The starting design is a 72-residue helical minibinder that rests its first and third helices against strands and loops of a lipoprotein from Thermoanaerobacteraceae. The target shown may be just one domain of that protein.

Target sequence: MKKLRRFIAILLSSIFLFAGCSKKAIVKNINGVKMFPASVYKDLGYKLEQCPSCHNIFYITKGDTKVILTLNSGYIFVNKNGYIEKTNIIKKDGEIYIPVTALKELPDGRRIMKLIGK

Starting design: GLLTKEELQKILNEFKERYDKKVKENATYEERMDILEKIGEEVLKEYAASKESEDQVEELYLAFVAAQVEDQ

Structure prediction before any mutation:
């Protein structure tokens, strides 16, 4: 763990805005699981940010709210509280897909449900 | 082999519990990092029995640390 301080310093100094395409949200069925694109959060004023040195870590932020997603895992943090989803968060065609079941734990879950057509 | 969601949730709870017991409300960044490093070493040693499980736990640990650290 001696590289932890270096890792965190990189996290704090090198976060770039994720500028992926923002398209109207469509829930997709991926391997039998309903998933939604994280970019839907941009419609609610959130920013999506990627840690360039931590390829699998993405941030969704607005005001005091910070969501941390780890690609190819079910790991989701909302501020300091973590949750493990059964279905992995994945990146496909430049979009990050989150299982709809995570919305019960995510900020603005009801508003996102409305935007994706519930 | 790989850890299940339930095992990973237990490990996450261990990270949180140990951190919350040691961190003080007014802890400095350096104090928080020292605590997080110690907890990371302890939990990885106790729970990561294989290379695959070590990678899972380390990835969870890094996400946990990122969540605990405020922007500067």
């Amino acid at each position: 763990m001696k590289k932890l301080r270096r890792f965190i310093a990189i996290l704090l100094s090198s976060i770039f805005l994720f500028a992926g395409c923002s398209k109207k949200a469509i829930v997709k069925n991926i391997n039998g699981v309903k998933m939604f694109p994280a970019s839907v959060y941009k419609d609610l004023g959130y920013k999506l940010e990627q840690c360039p040195s931590c390829h699998n870590i993405f941030y969704i932020t607005k005001g005091d709210t910070k969501v941390i997603l780890t690609l190819n895992s079910g790991y989701i943090f909302v501020n300091k509280n973590g949750y493990i989803e059964k279905t992995n968060i994945i990146k496909k065609d430049g979009e990050i897909y989150i299982p709809v079941t995570a919305l019960k734990e995510l900020p603005d879950g009801r508003r996102i449900m409305k935007l994706i057509g519930k | 082999g790989l850890l299940t969601k339930e095992e990973l949730q237990k490990i996450l709870n261990e990270f949180k519990e140990r951190y919350d017991k040691k961190v003080k409300e007014n802890a400095t960044y350096e104090e928080r990092m020292d605590i997080l490093e110690k907890i990371g070493e302890e939990v990885l040693k106790e729970y990561a029995a294989s290379k695959e499980s070590e990678d899972q736990v380390e990835e969870l640990y890094l996400a946990f640390v990122a969540a605990q650290v405020e922007d500067q």

On helix 1, the binder's Lys5, Gln9 and Leu12 meet target Ile84, while Leu8 touches target Tyr75. Helix 3 lies across the target's Tyr75 and Phe77, with hydrogen bonds toward either end.

Every structure and binding outcome here is computed, not measured. Each variant is built on and compared with the best design so far, called the reference.

## Variant 1

Binder Glu59 hydrogen-bonds to target Asn56 and touches Thr70 and Tyr75; binder Ala63 sits against target Phe77. True or false: E59M with A63R would boost affinity.

Prediction: False; expected affinity drops sharply. No reliable pose emerges. Arginine may be too long and charged to fit beside Phe77, though neither change is isolated.

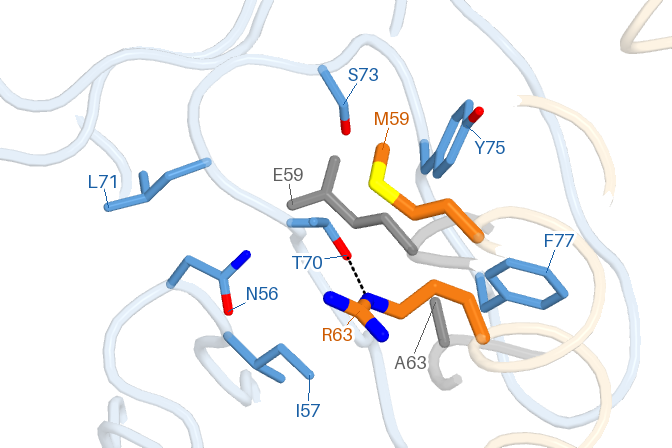
A63R and E59M near target Asn56, Thr70, Tyr75 and Phe77, with old side chains gray, new ones orange and target residues blue. Only one of the repeated predictions is pictured each time, with dashes for its possible hydrogen bonds; the description keeps to bonds found in a majority of the models.

## Variant 2

Binder Gln68 lies against target Lys80 and hydrogen-bonds to its backbone. By your best estimate, does Q68D strengthen, weaken or preserve binding?

Prediction: Weakens it greatly, by this estimate, leaving the pose uncertain. An acid beside lysine looks attractive, but aspartate is shorter and lacks glutamine's hydrogen-bond donor, so it probably cannot keep the backbone bond.

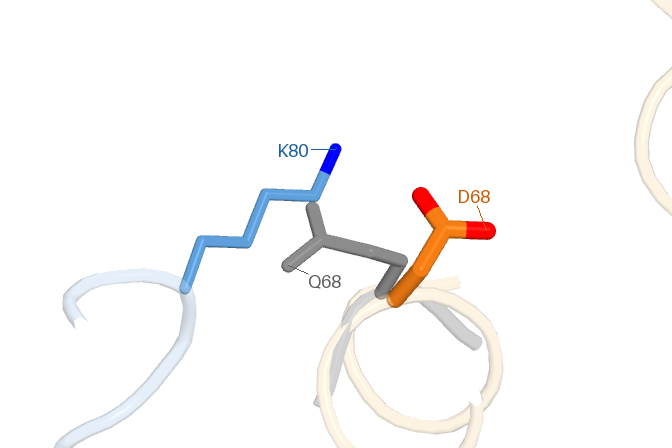
Q68D beside target Lys80.

## Variant 3

Binder Glu37 has no lasting target contact, while Leu60 nestles against target Tyr75 and Phe77. Would you say E37I with L60I tends to improve or spoil binding?

Prediction: It tends to spoil modelled binding badly, and the binder finds no clear placement. Isoleucine branches closer to the backbone than leucine and may fit the aromatic rings poorly, but E37I could also contribute.

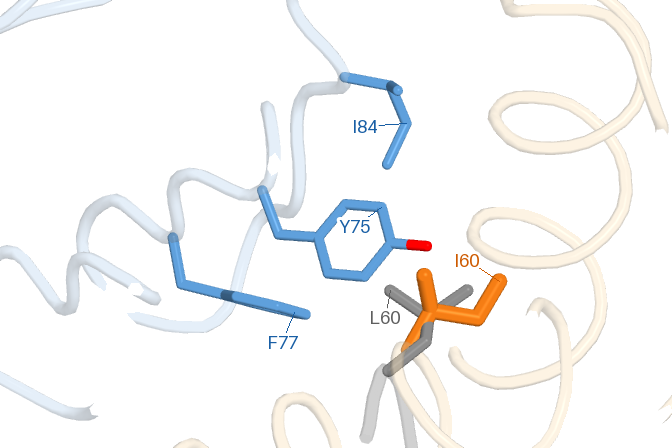
L60I with target Tyr75, Phe77 and Ile84.

## Variant 4

Neither Glu30 nor Glu37, on the binder's second helix, steadily touches the target. Classify binding after E30M and E37V as increased, decreased or unchanged.

Prediction: Decreased, as computed. Neither new residue engages the target, although the backbone of binder Ala66 gains a hydrogen bond to target Lys66. The contacts do not explain the decline.

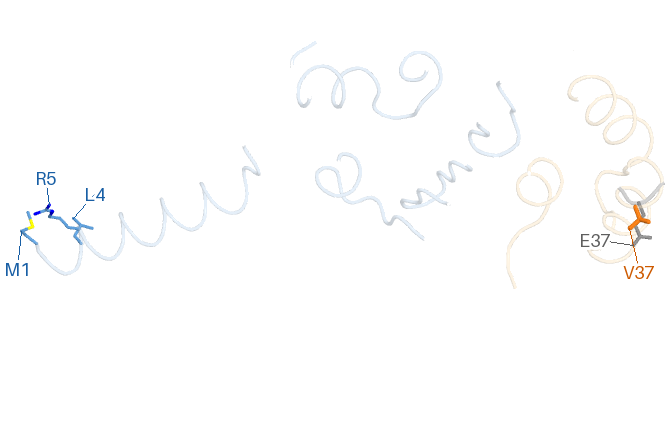
E37V with target Met1, Leu4 and Arg5.

## Variant 5

Binder Glu59 meets target Asn56, Thr70 and Tyr75, whereas binder Tyr61 has no regular partner there. Is the E59A, Y61A variant predicted to bind more strongly?

Prediction: No, it appears comparable, and the reference stays. The pose shifts, and Ala59 only grazes Thr70 and Tyr75. The glutamate's hydrogen bond seems dispensable.

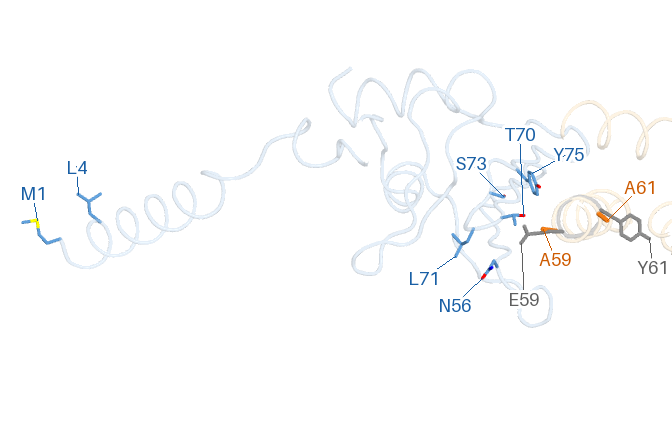
E59A and Y61A with target Met1, Leu4, Asn56, Thr70 and Tyr75.

## Variant 6

Binder Leu44 makes no consistent target contact, and Ala63 faces target Phe77. True or false: L44W with A63Y would raise affinity.

Prediction: False; modelled affinity falls steeply, with no trustworthy pose. Both variants that enlarge Ala63 fare this way, suggesting little room beside Phe77, though each carries a second change.

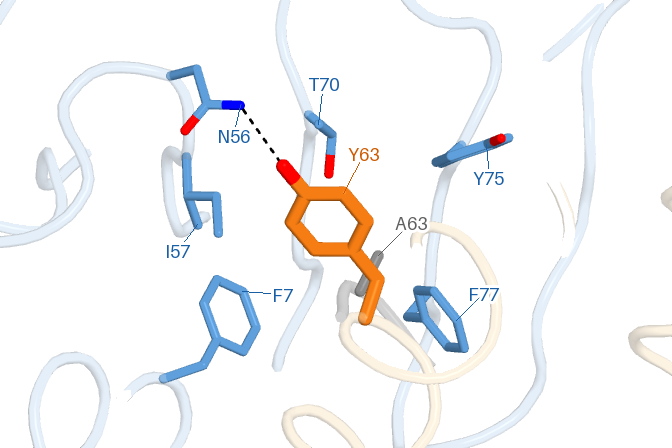
A63Y among target Ile57, Thr70, Tyr75 and Phe77.

## Variant 7

Binder Glu30 and Leu36 both lack steady target contacts. What is your estimate: does E30M with L36F strengthen, weaken or preserve binding?

Prediction: Weakens it, by this estimate. Neither replacement joins the interface, and binder Ala66 again bonds through its backbone to target Lys66. E30M is shared with variant 4, making it a suspect, but the contacts offer no cause.

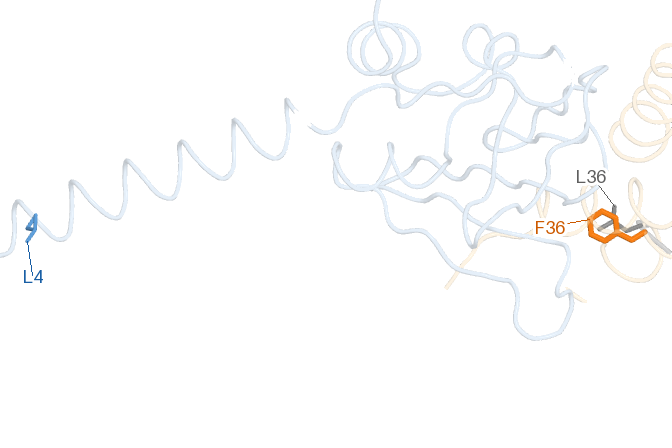
L36F near target Leu4.

## Variant 8

Binder Ala67, one helical turn beyond Ala63, also touches target Phe77. Does A67Q tend to improve or spoil binding?

Prediction: It tends to spoil computed binding severely, and no dependable pose remains. This change stands alone, so the inference is firmer: a longer, polar side chain probably cannot fit where a methyl group meets the ring.

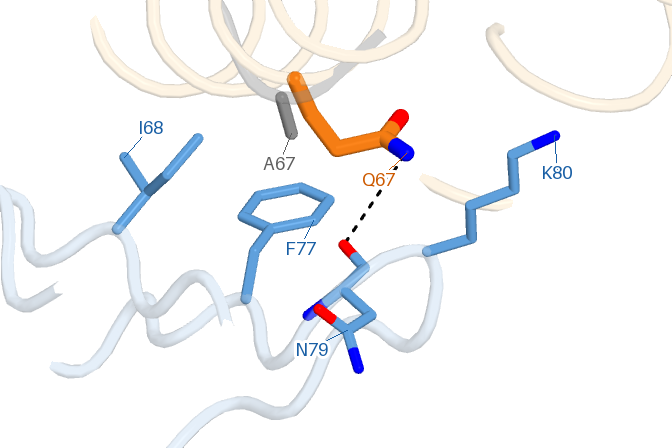
A67Q with target Ile68, Phe77, Asn79 and Lys80.

## Variant 9

Binder Leu62 sits on helix 3 without a persistent target contact. Classify the effect of L62Q on binding as increased, decreased or unchanged.

Prediction: Decreased in the model. Gln62 makes no steady contact either, so the interface gives no direct explanation.

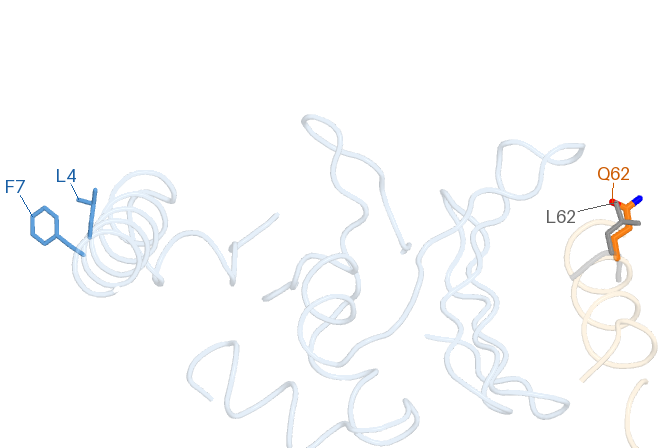
L62Q with target Leu4 and Phe7.

## Variant 10

Binder Arg32, on helix 2, has no stable hold on the target. Is the charge-reversed R32E variant predicted to bind more strongly?

Prediction: No, it appears to bind far more weakly, and its placement becomes uncertain. No lost contact accounts for this; perhaps the arginine supports the binder's own fold.

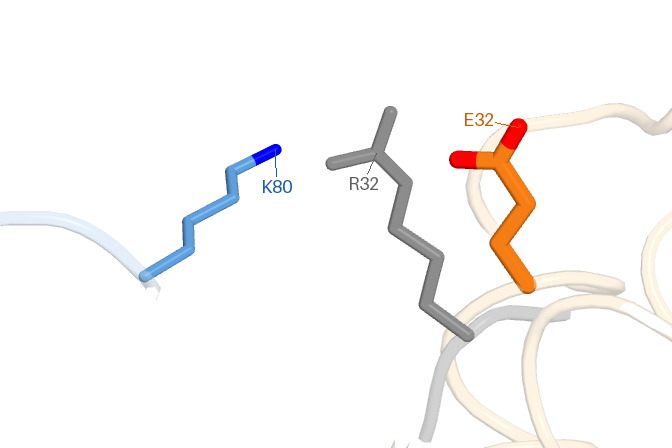
R32E near target Lys80, with the variant laid onto the earlier design's pose.

## Variant 11

Binder Leu60 rests on target Tyr75 and Phe77, while Leu62 has no firm contact. True or false: L60Q with L62F would boost affinity.

Prediction: False; predicted affinity plunges, and no convincing pose forms. A polar amide is probably a poor substitute for leucine against two aromatic rings, although L62F may share responsibility.

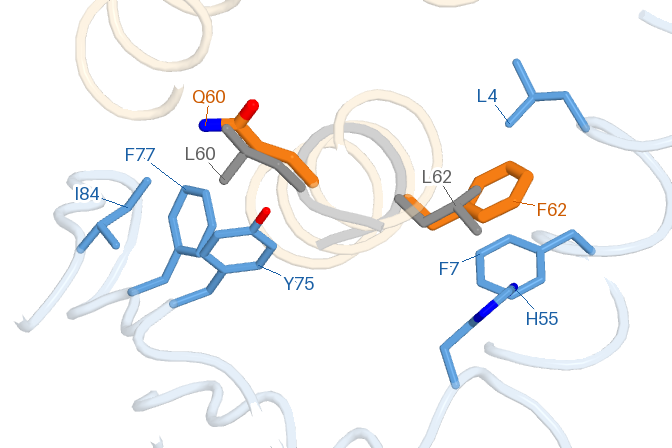
L60Q and L62F with target Phe7, His55, Tyr75, Phe77 and Ile84.

## Variant 12

Binder Gln9 leans on target Ile84. Can you estimate whether Q9R strengthens, weakens or preserves binding?

Prediction: Strengthens it, by this estimate, and Q9R enters the reference. Arg9 still touches Ile84 and now hydrogen-bonds to its backbone, plausibly thanks to its longer reach. Binder Lys5 also gains a hydrogen bond to target Asn88, and the backbone of binder Ala66 gains one to target Lys66.

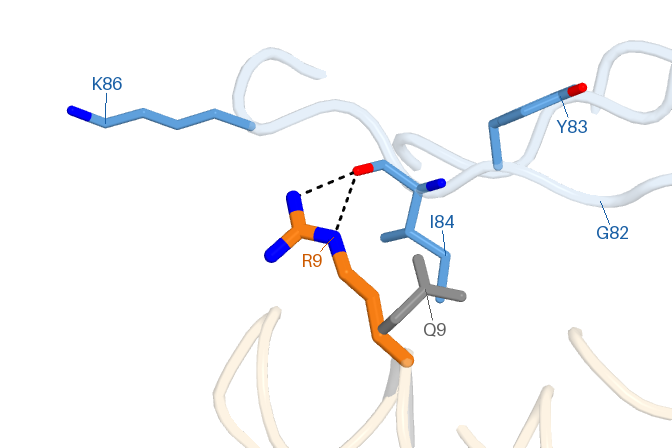
Q9R beside target Gly82, Tyr83, Ile84 and Lys86.

## Variant 13

Binder Arg9 holds target Ile84, and Leu60 now touches Ile84 as well as Tyr75 and Phe77. Does R9V with L60A tend to improve or spoil binding?

Prediction: It tends to spoil expected binding badly, leaving no credible pose. Valine's side chain cannot hydrogen-bond, and alanine would fill less of the hydrophobic patch; either could be responsible.

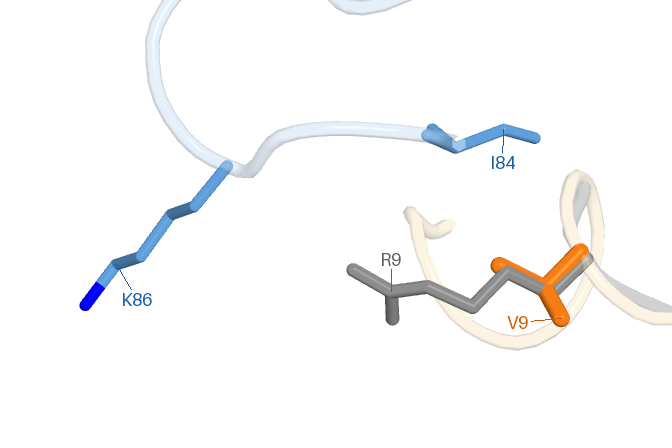
R9V near target Ile84 and Lys86, with the variant laid onto the earlier design's pose.

## Variant 14

Binder Leu62 still has no steady target contact in the Arg9 reference. On this background, classify the effect of L62Q as increased, decreased or unchanged binding.

Prediction: Greatly decreased, as modelled. Gln62 just brushes target Ile57, while binder Leu60 loses target Phe77 and binder Gln68 stops resting on target Lys80. Leucine may help seat helix 3 indirectly, which would also fit variant 9.

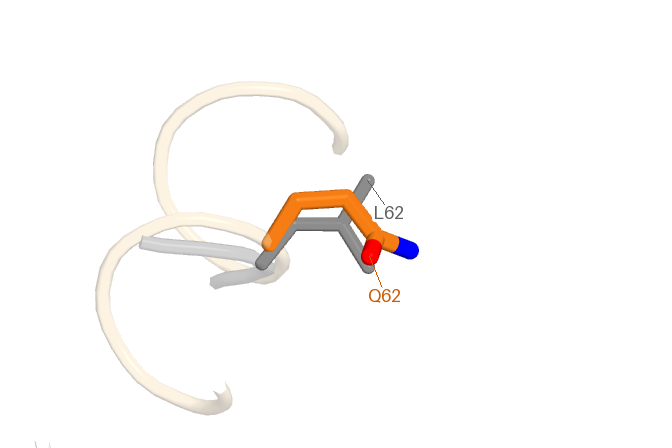
L62Q, with no target residue close enough to be drawn.

## Variant 15

Binder Glu59 contacts target Asn56, Thr70 and Tyr75. Binder Glu70, in a loop, touches and hydrogen-bonds to target Tyr59, and its backbone bonds to target Lys66. Is the E59A, E70P variant predicted to bind more strongly?

Prediction: No, it appears comparable and is not carried forward. The binder repositions, Ala59 skims Tyr75, and Pro70 keeps no steady contact. Neither glutamate seems essential.

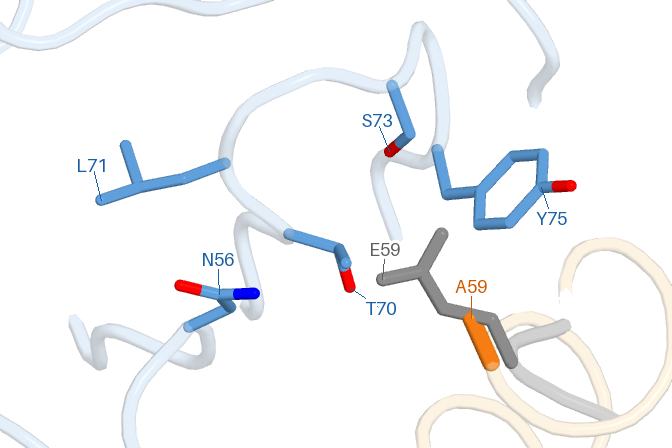
E59A with target Asn56, Thr70 and Tyr75.

## Variant 16

Binder Glu59 retains those contacts, and binder Ala66 meets the target through its backbone bond to Lys66. True or false: E59A with A66L would boost affinity.

Prediction: True, expected affinity rises, and both changes join the reference. The pose shifts and Ala59 only grazes Tyr75. Leu66 keeps the backbone bond and settles against target Ile57, as does binder Leu62. Since the other E59A variants stay level, this added hydrophobic contact is the likelier cause, though A66L is not tested alone.

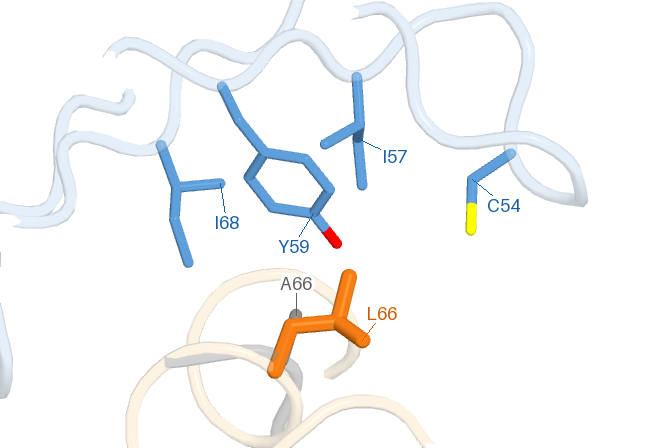
A66L with target Cys54, Ile57, Tyr59 and Ile68.

## Variant 17

Binder Leu12 fits against target Phe77, Gly82 and Ile84, and the backbone of binder Gln56 hydrogen-bonds to target Tyr75. By your estimate, does L12V with Q56M strengthen, weaken or preserve binding?

Prediction: Weakens it greatly, by this estimate. The binder moves: Val12 lands on Tyr75, Met56 skims target Ile57, and Arg9 loses Ile84 entirely. Valine may be too short to anchor helix 1, but the two changes cannot be separated.

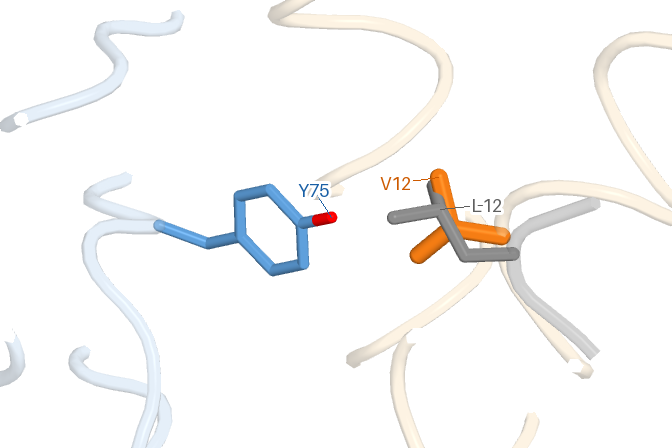
L12V near target Tyr75, with the old binder laid onto the new pose.

## What the predictions favor

The best design is variant 16, carrying Q9R, E59A and A66L. It is predicted to bind better than the starting design, with a confidently modelled interface.

Final design: GLLTKEELRKILNEFKERYDKKVKENATYEERMDILEKIGEEVLKEYAASKESEDQVEALYLAFVLAQVEDQ

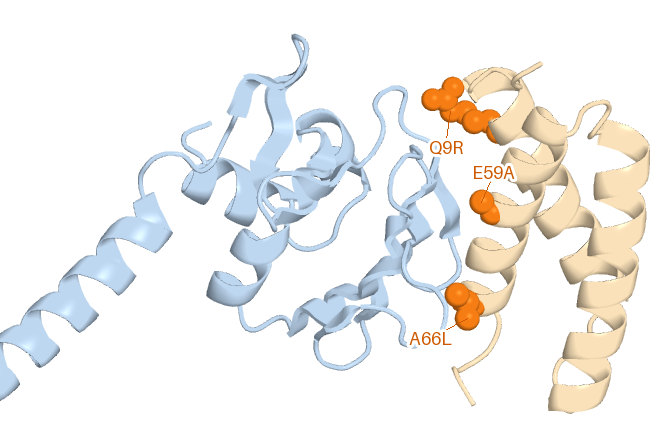
The final complex, with the target pale blue, the binder pale orange and side chains that differ from the start as orange spheres.

The predictions favor close hydrophobic cover over the target's Tyr75, Phe77 and Ile84. Binder Leu8, Leu12, Leu60 and Phe64 provide it, with small alanines at 63 and 67 facing Phe77. Leucines at binder positions 62 and 66 extend that cover to target Ile57, and Leu62 also reaches target Cys54.

Around this patch, they favor long hydrogen-bond donors: binder Arg9 for the backbone of target Ile84, Gln68 for the backbone of target Lys80, and Lys5 for target Asn88. Binder positions 56 and 66 add bonds through their own backbones, while position 59 tolerates alanine.

They disfavor glutamine at binder positions 62 or 67, aspartate at 68 and glutamate at 32, even though Arg32 ends up near the like charge of target Lys80. Paired changes also caution, less conclusively, against enlarging Ala63, replacing Leu12 or Leu60, and trading the glutamates of helix 2 for hydrophobic residues.